The starting design was an antibody Fv set against the bacterial ribosomal RNA large subunit methyltransferase H, with loops from both its heavy and light chains touching the target.

Target sequence: MKCNIISIGHKPTNWESEGIKYYVKQLPKNCLINFIDIKGKQHPKMKKDEVLKLEKELILDKLDPANKIIVCDISGKKLSSINLSRMIQKSLNINEDIAFIIGGSYGLSEEIVKKANFILSVSDLTFPHRLFKIMLIEQIYRSFSIINNMPYHK

Starting design: VH: QVQLVQSGAEVKKPGSSVKVSCKASGGTFNNHAISWVRQAPGQGLEYLGEVNAIYGLINYNKKFKGRVTITADKSTSTAYMELSSLRSEDTAVYYCARLEILKGKGGERVEYWGQGTMVTVSS VL: DVVMTQSPLSLPVTLGQPASISCRSSQSMLQLGGINSVNWFQQRPGQSPRRLIYKTSDRISGVPDRFSGSGSGTDFTLKISRVEAEDVGVYYCMQDLGLTDTFGQGTKLEIK

In silico complex, binder last:
């Protein structure tokens, strides 16, 4: 299985990279994480809709339509770690790769949201995108620990 | 190319068990789950559960309260569904199915179904 | 569990005419966090079921383009643009967002 993490934002700093690597190294070898970091469009005079349209085009260019598409958005559905693991298990069962999409400061265009198979909300709390990536990777690792009946999840 | 071939029809008494087999031929048993669905006479479809033999992963419909046991044998490419404590309402055709994603061309999906196994529960 | 309710349950159609089958979910697919997650199955008389549509509107390989799916929220539709004799059978919608897949009751399509 391949998990593609597509995000609008800046590349991680050293401490973020180390946090990400800590969990990625513990994933089973048949789970490959691929980070696709797209630099946000930054022009002082661009309107929100123009930014979202350009970001949409950049995301679509990187998106494999064969993937299960999970949009990460605060308006989405909160899942328990057990239920997230079962969603990942359903993709394993049909050899389906997964794309997680994280929007920029304006969120995601409606066209990208319409392509989602699921809209995931991780928390009611607001987090910086940098910390959100680490949390997402930890939850993916936790999902595999549940799937493999490992003693990490309690 | 891939075929799912199920075991033959069975007649069972209430309180006994039945074990239905589903053999994948013309392809491999790996990477994809075998799902089980039943259909009582004149009624709709009902999901029972599934097994992914490669990862050893099993899911059950909780409605059956542990009466369903699903297993797989990778060496023979065969999945099994066993239903215990049989009741007359368990009379149904039992199907196995497999959904695949064809990687490369935009993720087309192909699905294979077994021919069905009639299980009759009668006194 | 999410309940899927189909209408009509019986659908007589004249050969060559369009047919439309509705499916309503007990909870919004959007409120469940899912978009494009309703499936449609066909079961011809005496045959095993087969999936026609997944992700609300995507056809399984080999399914004719006269079959189309649409919908969002709670309301989903399967359309057959021109009914052929081979389309006789029972049609089921199914959701796969929950822990357990659940089917509608079925719609029997018959030629008048």
């Amino acid at each position: 299985m391949k998990c593609n993490i597509i995000s609008i934002g800046h590349k991680p700093t050293n401490w973020e990279s180390e946090g990400i690597k800590y969990y990625v190294k513990q994933l089973p070898k048949n789970c490959l994480i691929n980070f696709i970091d797209i630099k946000g469009k930054q022009h002082p005079k661009m309107k929100k809709d123009e930014v979202l349209k350009l970001e949409k085009e950049l995301i679509l260019d990187k998106l494999d339509p064969a993937n299960k598409i999970i949009v990460c958005d605060i308006s989405g559905k909160k899942l328990s770690s057990i239920n997230l693991s079962r969603m990942i298990q359903k993709s394993l069962n049909i050899n389906e790769d997964i794309a997680f999409i994280i929007g920029g400061s304006y969120g995601l265009s409606e066209e990208i949201v319409k392509k989602a198979n699921f809209i995931l909300s991780v928390s009611d709390l607001t987090f910086p995108h940098r910390l959100f990536k680490i949390m997402l990777i930890e939850q993916i690792y936790r999902s595999f620990s549940i799937i493999n009946n490992m003693p990490y999840h309690k | 190319q891939v075929q799912l071939v199920q075991s033959g029809a069975e007649v069972k008494k209430p309180g006994s068990s039945v074990k239905v087999s589903c053999k994948a031929s013309g392809g491999t048993f790996n990477n994809h789950a075998i799902s089980w669905v039943r259909q009582a006479p004149g009624q709709g479809l009902e999901y029972l559960g599934e097994v992914n033999a490669i990862y050893g992963l099993i899911n059950y419909n909780k409605k059956f309260k542990g009466r369903v046991t699903i297993t797989a044998d990778k060496s023979t490419s065969t999945a099994y569904m066993e239903l215990s404590s049989l009741r007359s309402e368990d009379t149904a055709v039992y199907y196995c199915a497999r959904l695949e994603i064809l990687k490369g061309k935009g993720g087309e999906r192909v699905e294979y179904w077994g021919q069905g196994t009639m299980v009759t529960v009668s006194s | 569990d999410v309940v899927m309710t189909q209408s009509p349950l019986s659908l007589p159609v004249t050969l060559g005419q369009p047919a439309s089958i509705s499916c309503r979910s007990s909870q919004s697919m959007l409120q469940l966090g899912g978009i494009n997650s309703v499936n449609w199955f066909q079961q011809r008389p005496g045959q095993s079921p087969r999936r026609l549509i997944y992700k609300t509107s995507d056809r399984i390989s080999g399914v004719p383009d006269r079959f189309s799916g649409s919908g969002s929220g709670t309301d989903f539709t399967l359309k057959i643009s021109r009914v052929e004799a081979e389309d006789v059978g029972v049609y089921y919608c199914m959701q796969d967002l929950g822990l357990t897949d659940t089917f509608g009751q079925g719609t029997k399509l018959e030629i008048k």

All structures and binding outcomes here were predicted by computation, and none was measured. Numbering is sequential along each chain. Binder residues are marked heavy or light, and the rest belong to the target.

The heavy chain gathered around a helix end and the following loop, L92 to D97, with heavy K103 and R109 forming salt bridges to the target's D97 and E96. Light CDR1 paired backbone to backbone with N117 and I119, while light CDR3 reached R86, K90 and F118. Each round made swaps in the incumbent, the best design so far.

Round 1 combined heavy L99I with light L32V/G33N/I35V and was predicted to be harmful. Heavy I99 still rested on I94, and light 32 stayed marginal. Light N33 lost the backbone hydrogen bond to I119, however, and light V35 gave up both the bond to N117 and the packing on V113 and I119. The K90 salt bridge also went. Disturbed backbone pairing seemed the likeliest cause.

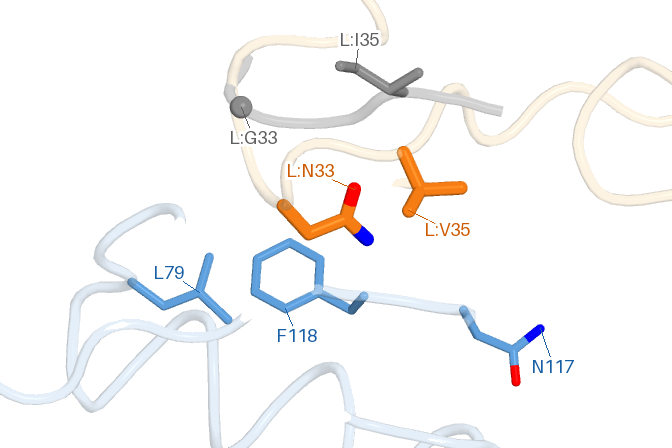
Light I35V/G33N near target L79, N117 and F118, with the old binder overlaid on the new pose, old side chains gray, new ones orange and target residues blue. These views use one predicted model apiece and draw its polar contacts as dashes; the text counts only contacts that most of the models share.

In round 2, light D96E/D101E was predicted to be harmless, with no gain to displace the incumbent. Light 96 lost only a faint contact with K90, and light E101 kept the salt bridge to it, suggesting that either acid could reach that flexible lysine.

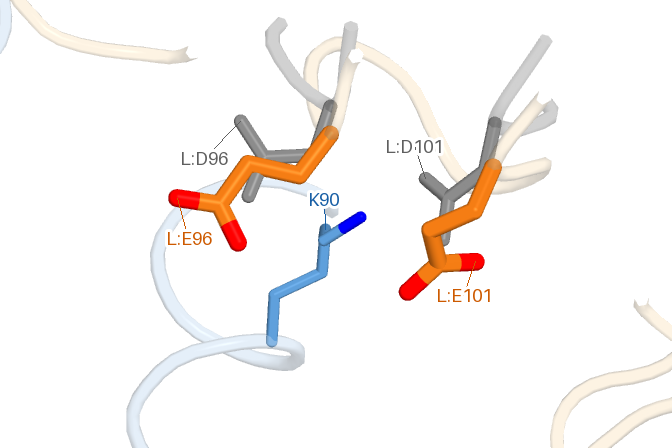
Light D96E/D101E beside target K90.

Round 3, heavy N31G/L99G/G107L with light L99F, gave a predicted loss. Heavy L107 gained packing on A66 and light F99 on N83, but the new glycines gave up packing on N95 and I94, and heavy R109 lost its bridge to E96. Trimming side chains at the center may have outweighed the additions.

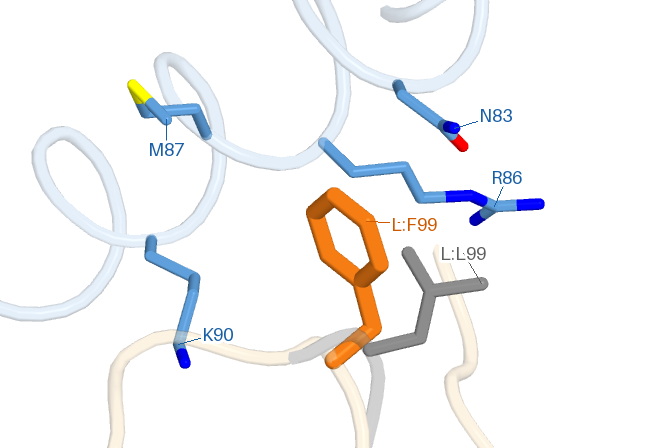
Light L99F among target N83, R86, M87 and K90.

Heavy K103L/R109N, in round 4, was predicted to be severely damaging. The original side chains had paired with D97 and E96, and their neutral replacements could not form salt bridges. No reliable pose emerged, so blaming the lost charge remained an inference.

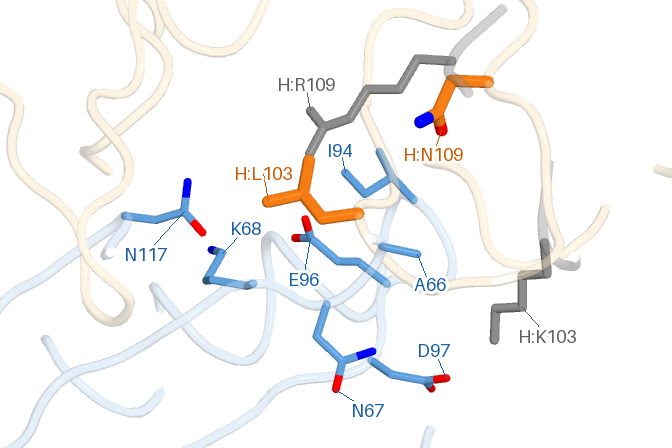
Heavy K103L/R109N overlaid on the earlier pose, near target A66, I94, E96 and D97.

With heavy N52K/L57N in round 5, predicted affinity decreased. Heavy K52 kept the hydrogen bond to the L92 backbone but lost the one to N93, which a short amide probably suited better. Heavy N57 gained a hydrogen bond to Q89 while leaving the hydrophobic I147. Either swap could have been responsible.

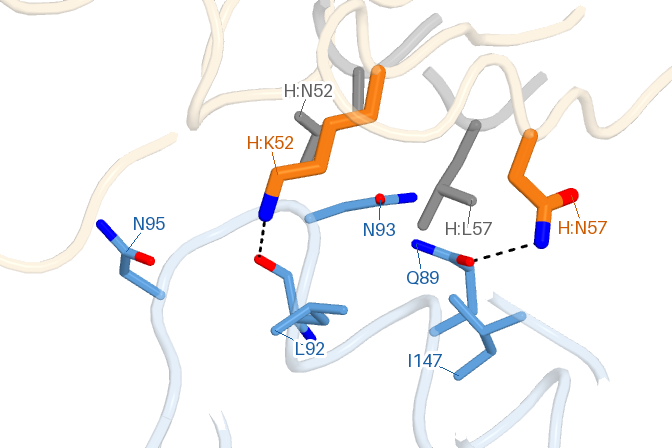
Heavy N52K/L57N with target Q89, L92, N93 and I147.

Round 6 paired heavy L99V with light Q31H and was predicted to be tolerated, leaving the incumbent in place. Valine preserved the hydrophobic contact with I94, and light 31 still only grazed K77. Heavy K103 lost its hydrogen bond to the N95 backbone at no evident cost.

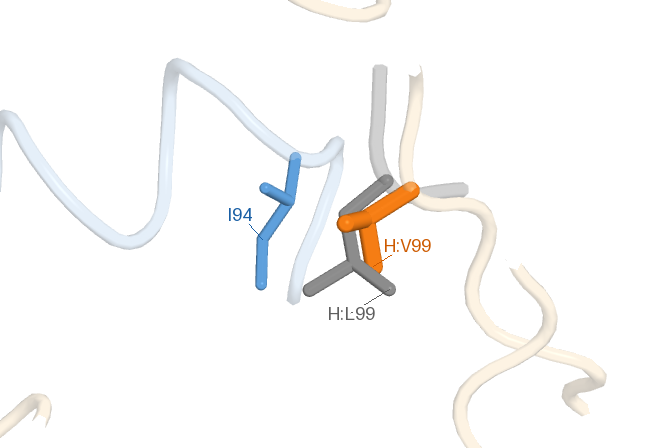
Heavy L99V against target I94.

The round 7 variant, heavy A33Y with light I35F, was expected to be a far weaker binder. Both original residues had lain close enough for backbone pairing, heavy A33 with N93 and light I35 with N117. Aromatic rings may have crowded those sites, though the complex was too uncertain to show it.

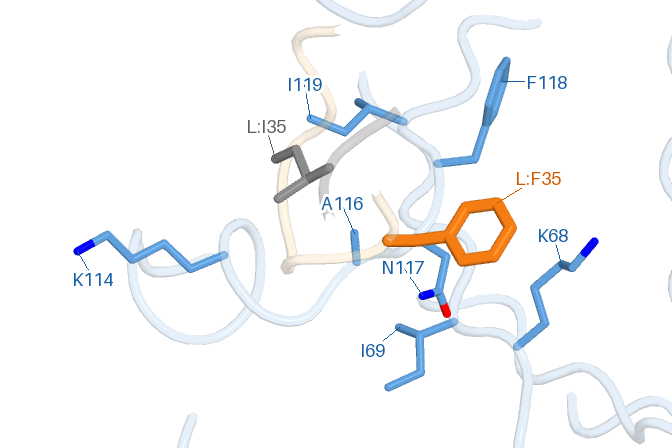
Light I35F overlaid on the earlier pose, near target K114, N117, F118 and I119.

Heavy G107R/R109K, in round 8, left predicted affinity about level and was not kept. Where glycine had only brushed A66, heavy R107 packed against it and bridged to D64 and D97. Heavy K109 lost the E96 bridge, so gains and losses on this acidic patch may have cancelled.

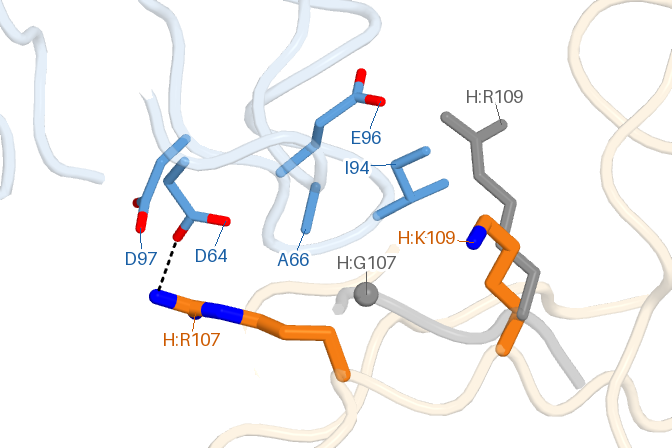
Heavy G107R/R109K near target D64, A66, E96 and D97.

Round 9 joined heavy Y55S to light N36F/K55N/L99K, for a large predicted loss. The old residues had contacted N30, L92, K114, N117 and R86, and the variant could not be placed reliably. Removing the tyrosine ring or putting a positive charge beside R86 could have hurt, but neither was tested alone.

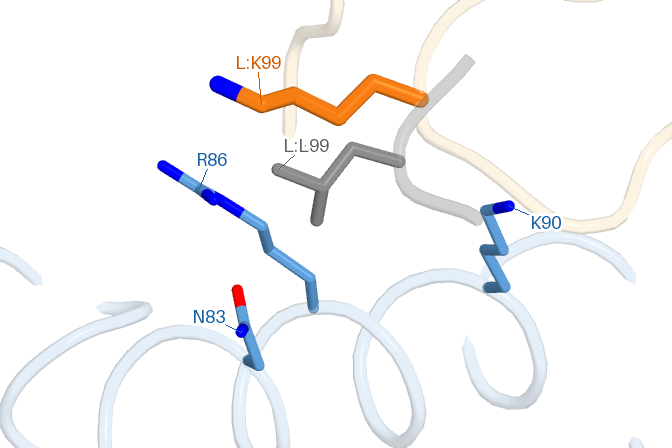
Light L99K near target N83, R86 and K90.

In round 10, heavy A33N/N52F/K103H with light L99V made predicted affinity decrease sharply. The heavy swaps altered partners of N93 and replaced the lysine facing D97 with a shorter, mostly neutral histidine. Without a trustworthy pose, the damage could not be traced further.

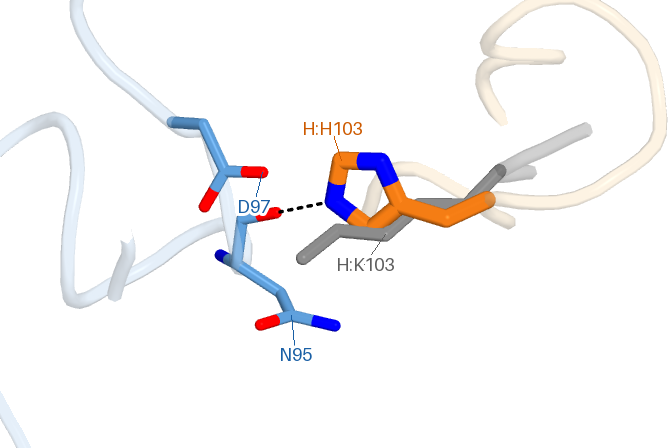
Heavy K103H beside target N95 and D97.

Round 11 tried heavy L99K/G107K, which was predicted to be harmful. Heavy K107 gained a salt bridge to D64. Heavy K99 still lay against I94, but heavy I101 no longer did. A charge beside that hydrophobic residue plausibly cost more than the new bridge returned.

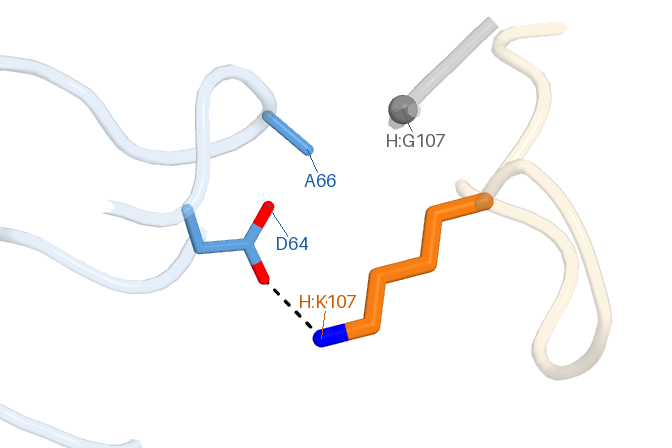
Heavy G107K with target D64 and A66.

Heavy A33T with light L97D, in round 12, was predicted to make little difference, and the starting design stayed the incumbent. The compact threonine still packed against N93 and hydrogen bonded to its backbone. Light D97 largely let go of F118, perhaps offset by a new bridge from light D96 to K90.

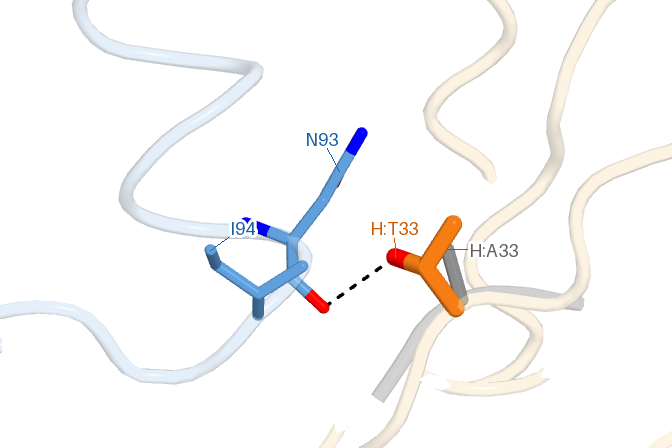
Heavy A33T beside target N93 and I94.

Round 13, heavy I101V with light G34Y, was predicted to be advantageous and became the incumbent. Heavy V101 kept the packing on I94 and E96, extended it to N95, and added backbone hydrogen bonds with I94 and N95, as though the smaller side chain let the loop settle closer. Light Y34 covered the hydrophobic M87 and F118, where glycine had offered almost nothing. The credit could not be divided between them.

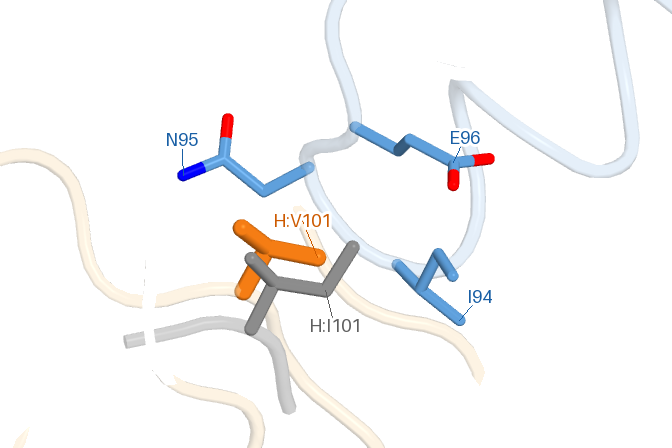
Heavy I101V against target I94, N95 and E96.

Round 14 added heavy L57F/G107K and light M29L/G98L, and predicted affinity increased, so all four were carried forward. Heavy K107 bridged to D64 and D97, this time with heavy L99 and R109 intact. Light L98 turned a glancing contact with K90 into packing along the helix at N83, R86 and M87. These looked the likeliest contributors, since heavy F57 kept Q89 but left I147, light L29 made no lasting contact, and heavy E50 lost its hydrogen bond to N93.

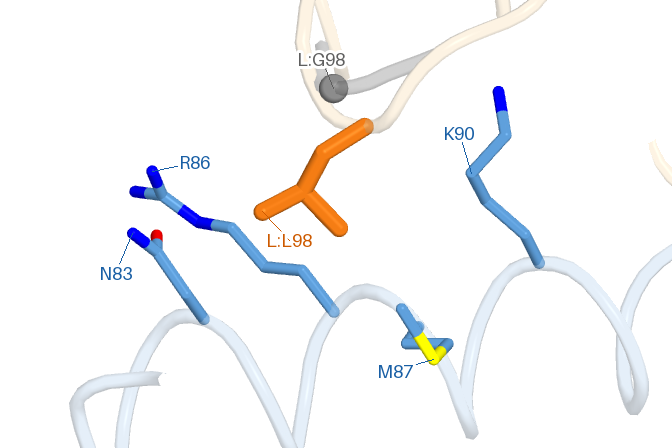
Light G98L among target N83, R86, M87 and K90.

Round 15 applied heavy F57I/V101I/K107G with light L32G, and the result was expected to be a much weaker binder than the incumbent. The reversions removed heavy 101's backbone hydrogen bonds and heavy 107's salt bridges, which supported their value without isolating either. Light 32 remained peripheral. Heavy I57 regained I147 and heavy E50 regained N93, evidently without making up the difference.

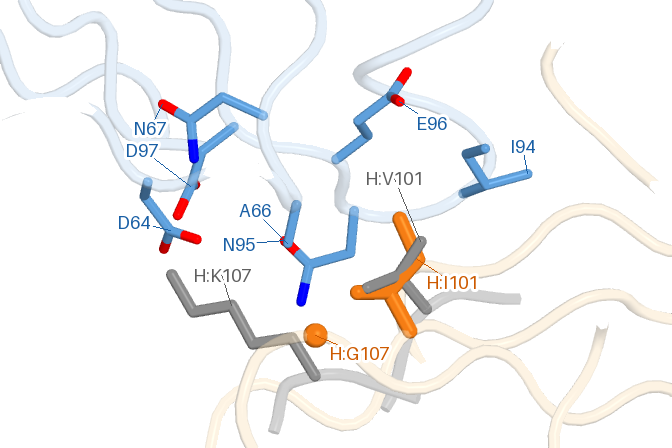
Heavy V101I/K107G near target D64, A66, I94, N95, E96 and D97.

The best design overall was therefore the one from round 14, carrying heavy L57F/I101V/G107K and light M29L/G34Y/G98L. It was expected to be a far stronger binder than the start, and its interface was modelled with confidence.

Final design: VH: QVQLVQSGAEVKKPGSSVKVSCKASGGTFNNHAISWVRQAPGQGLEYLGEVNAIYGFINYNKKFKGRVTITADKSTSTAYMELSSLRSEDTAVYYCARLEVLKGKGKERVEYWGQGTMVTVSS VL: DVVMTQSPLSLPVTLGQPASISCRSSQSLLQLGYINSVNWFQQRPGQSPRRLIYKTSDRISGVPDRFSGSGSGTDFTLKISRVEAEDVGVYYCMQDLLLTDTFGQGTKLEIK

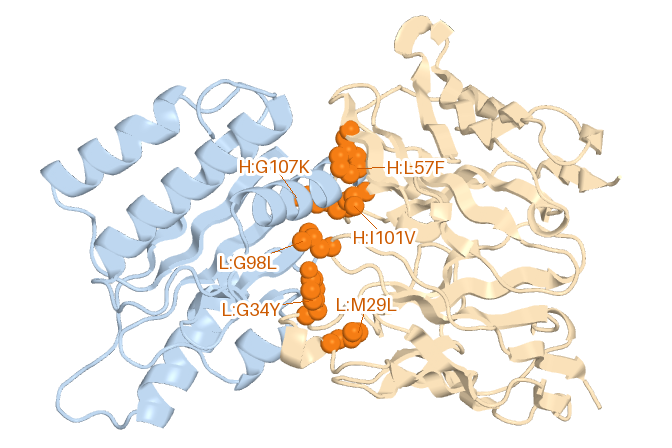
The whole final complex, with the target pale blue, the binder pale orange and the side chains changed from the start as orange spheres.

For this target, the predictions favored a close fit around N93 to N95: a small residue at heavy 33, asparagine at heavy 52, leucine or valine at heavy 99, and valine at heavy 101, with heavy Y55 covering L92 nearby. They favored positive side chains at heavy 103, 107 and 109 facing the target's D64, E96 and D97, and an acid at light 101 facing K90. On the light side, the preferred design kept the backbone pairing of light G33 and I35, while an aromatic at light 34 and leucine at light 98 covered the surface around M87 and F118.

Since swaps always came in groups, these preferences remained inferences. The predictions argued against neutralizing heavy 103 and 109 together, placing glycine or lysine at heavy 99, shrinking heavy Y55, and crowding heavy 33 and 52 or light 35 and 36 with aromatic rings.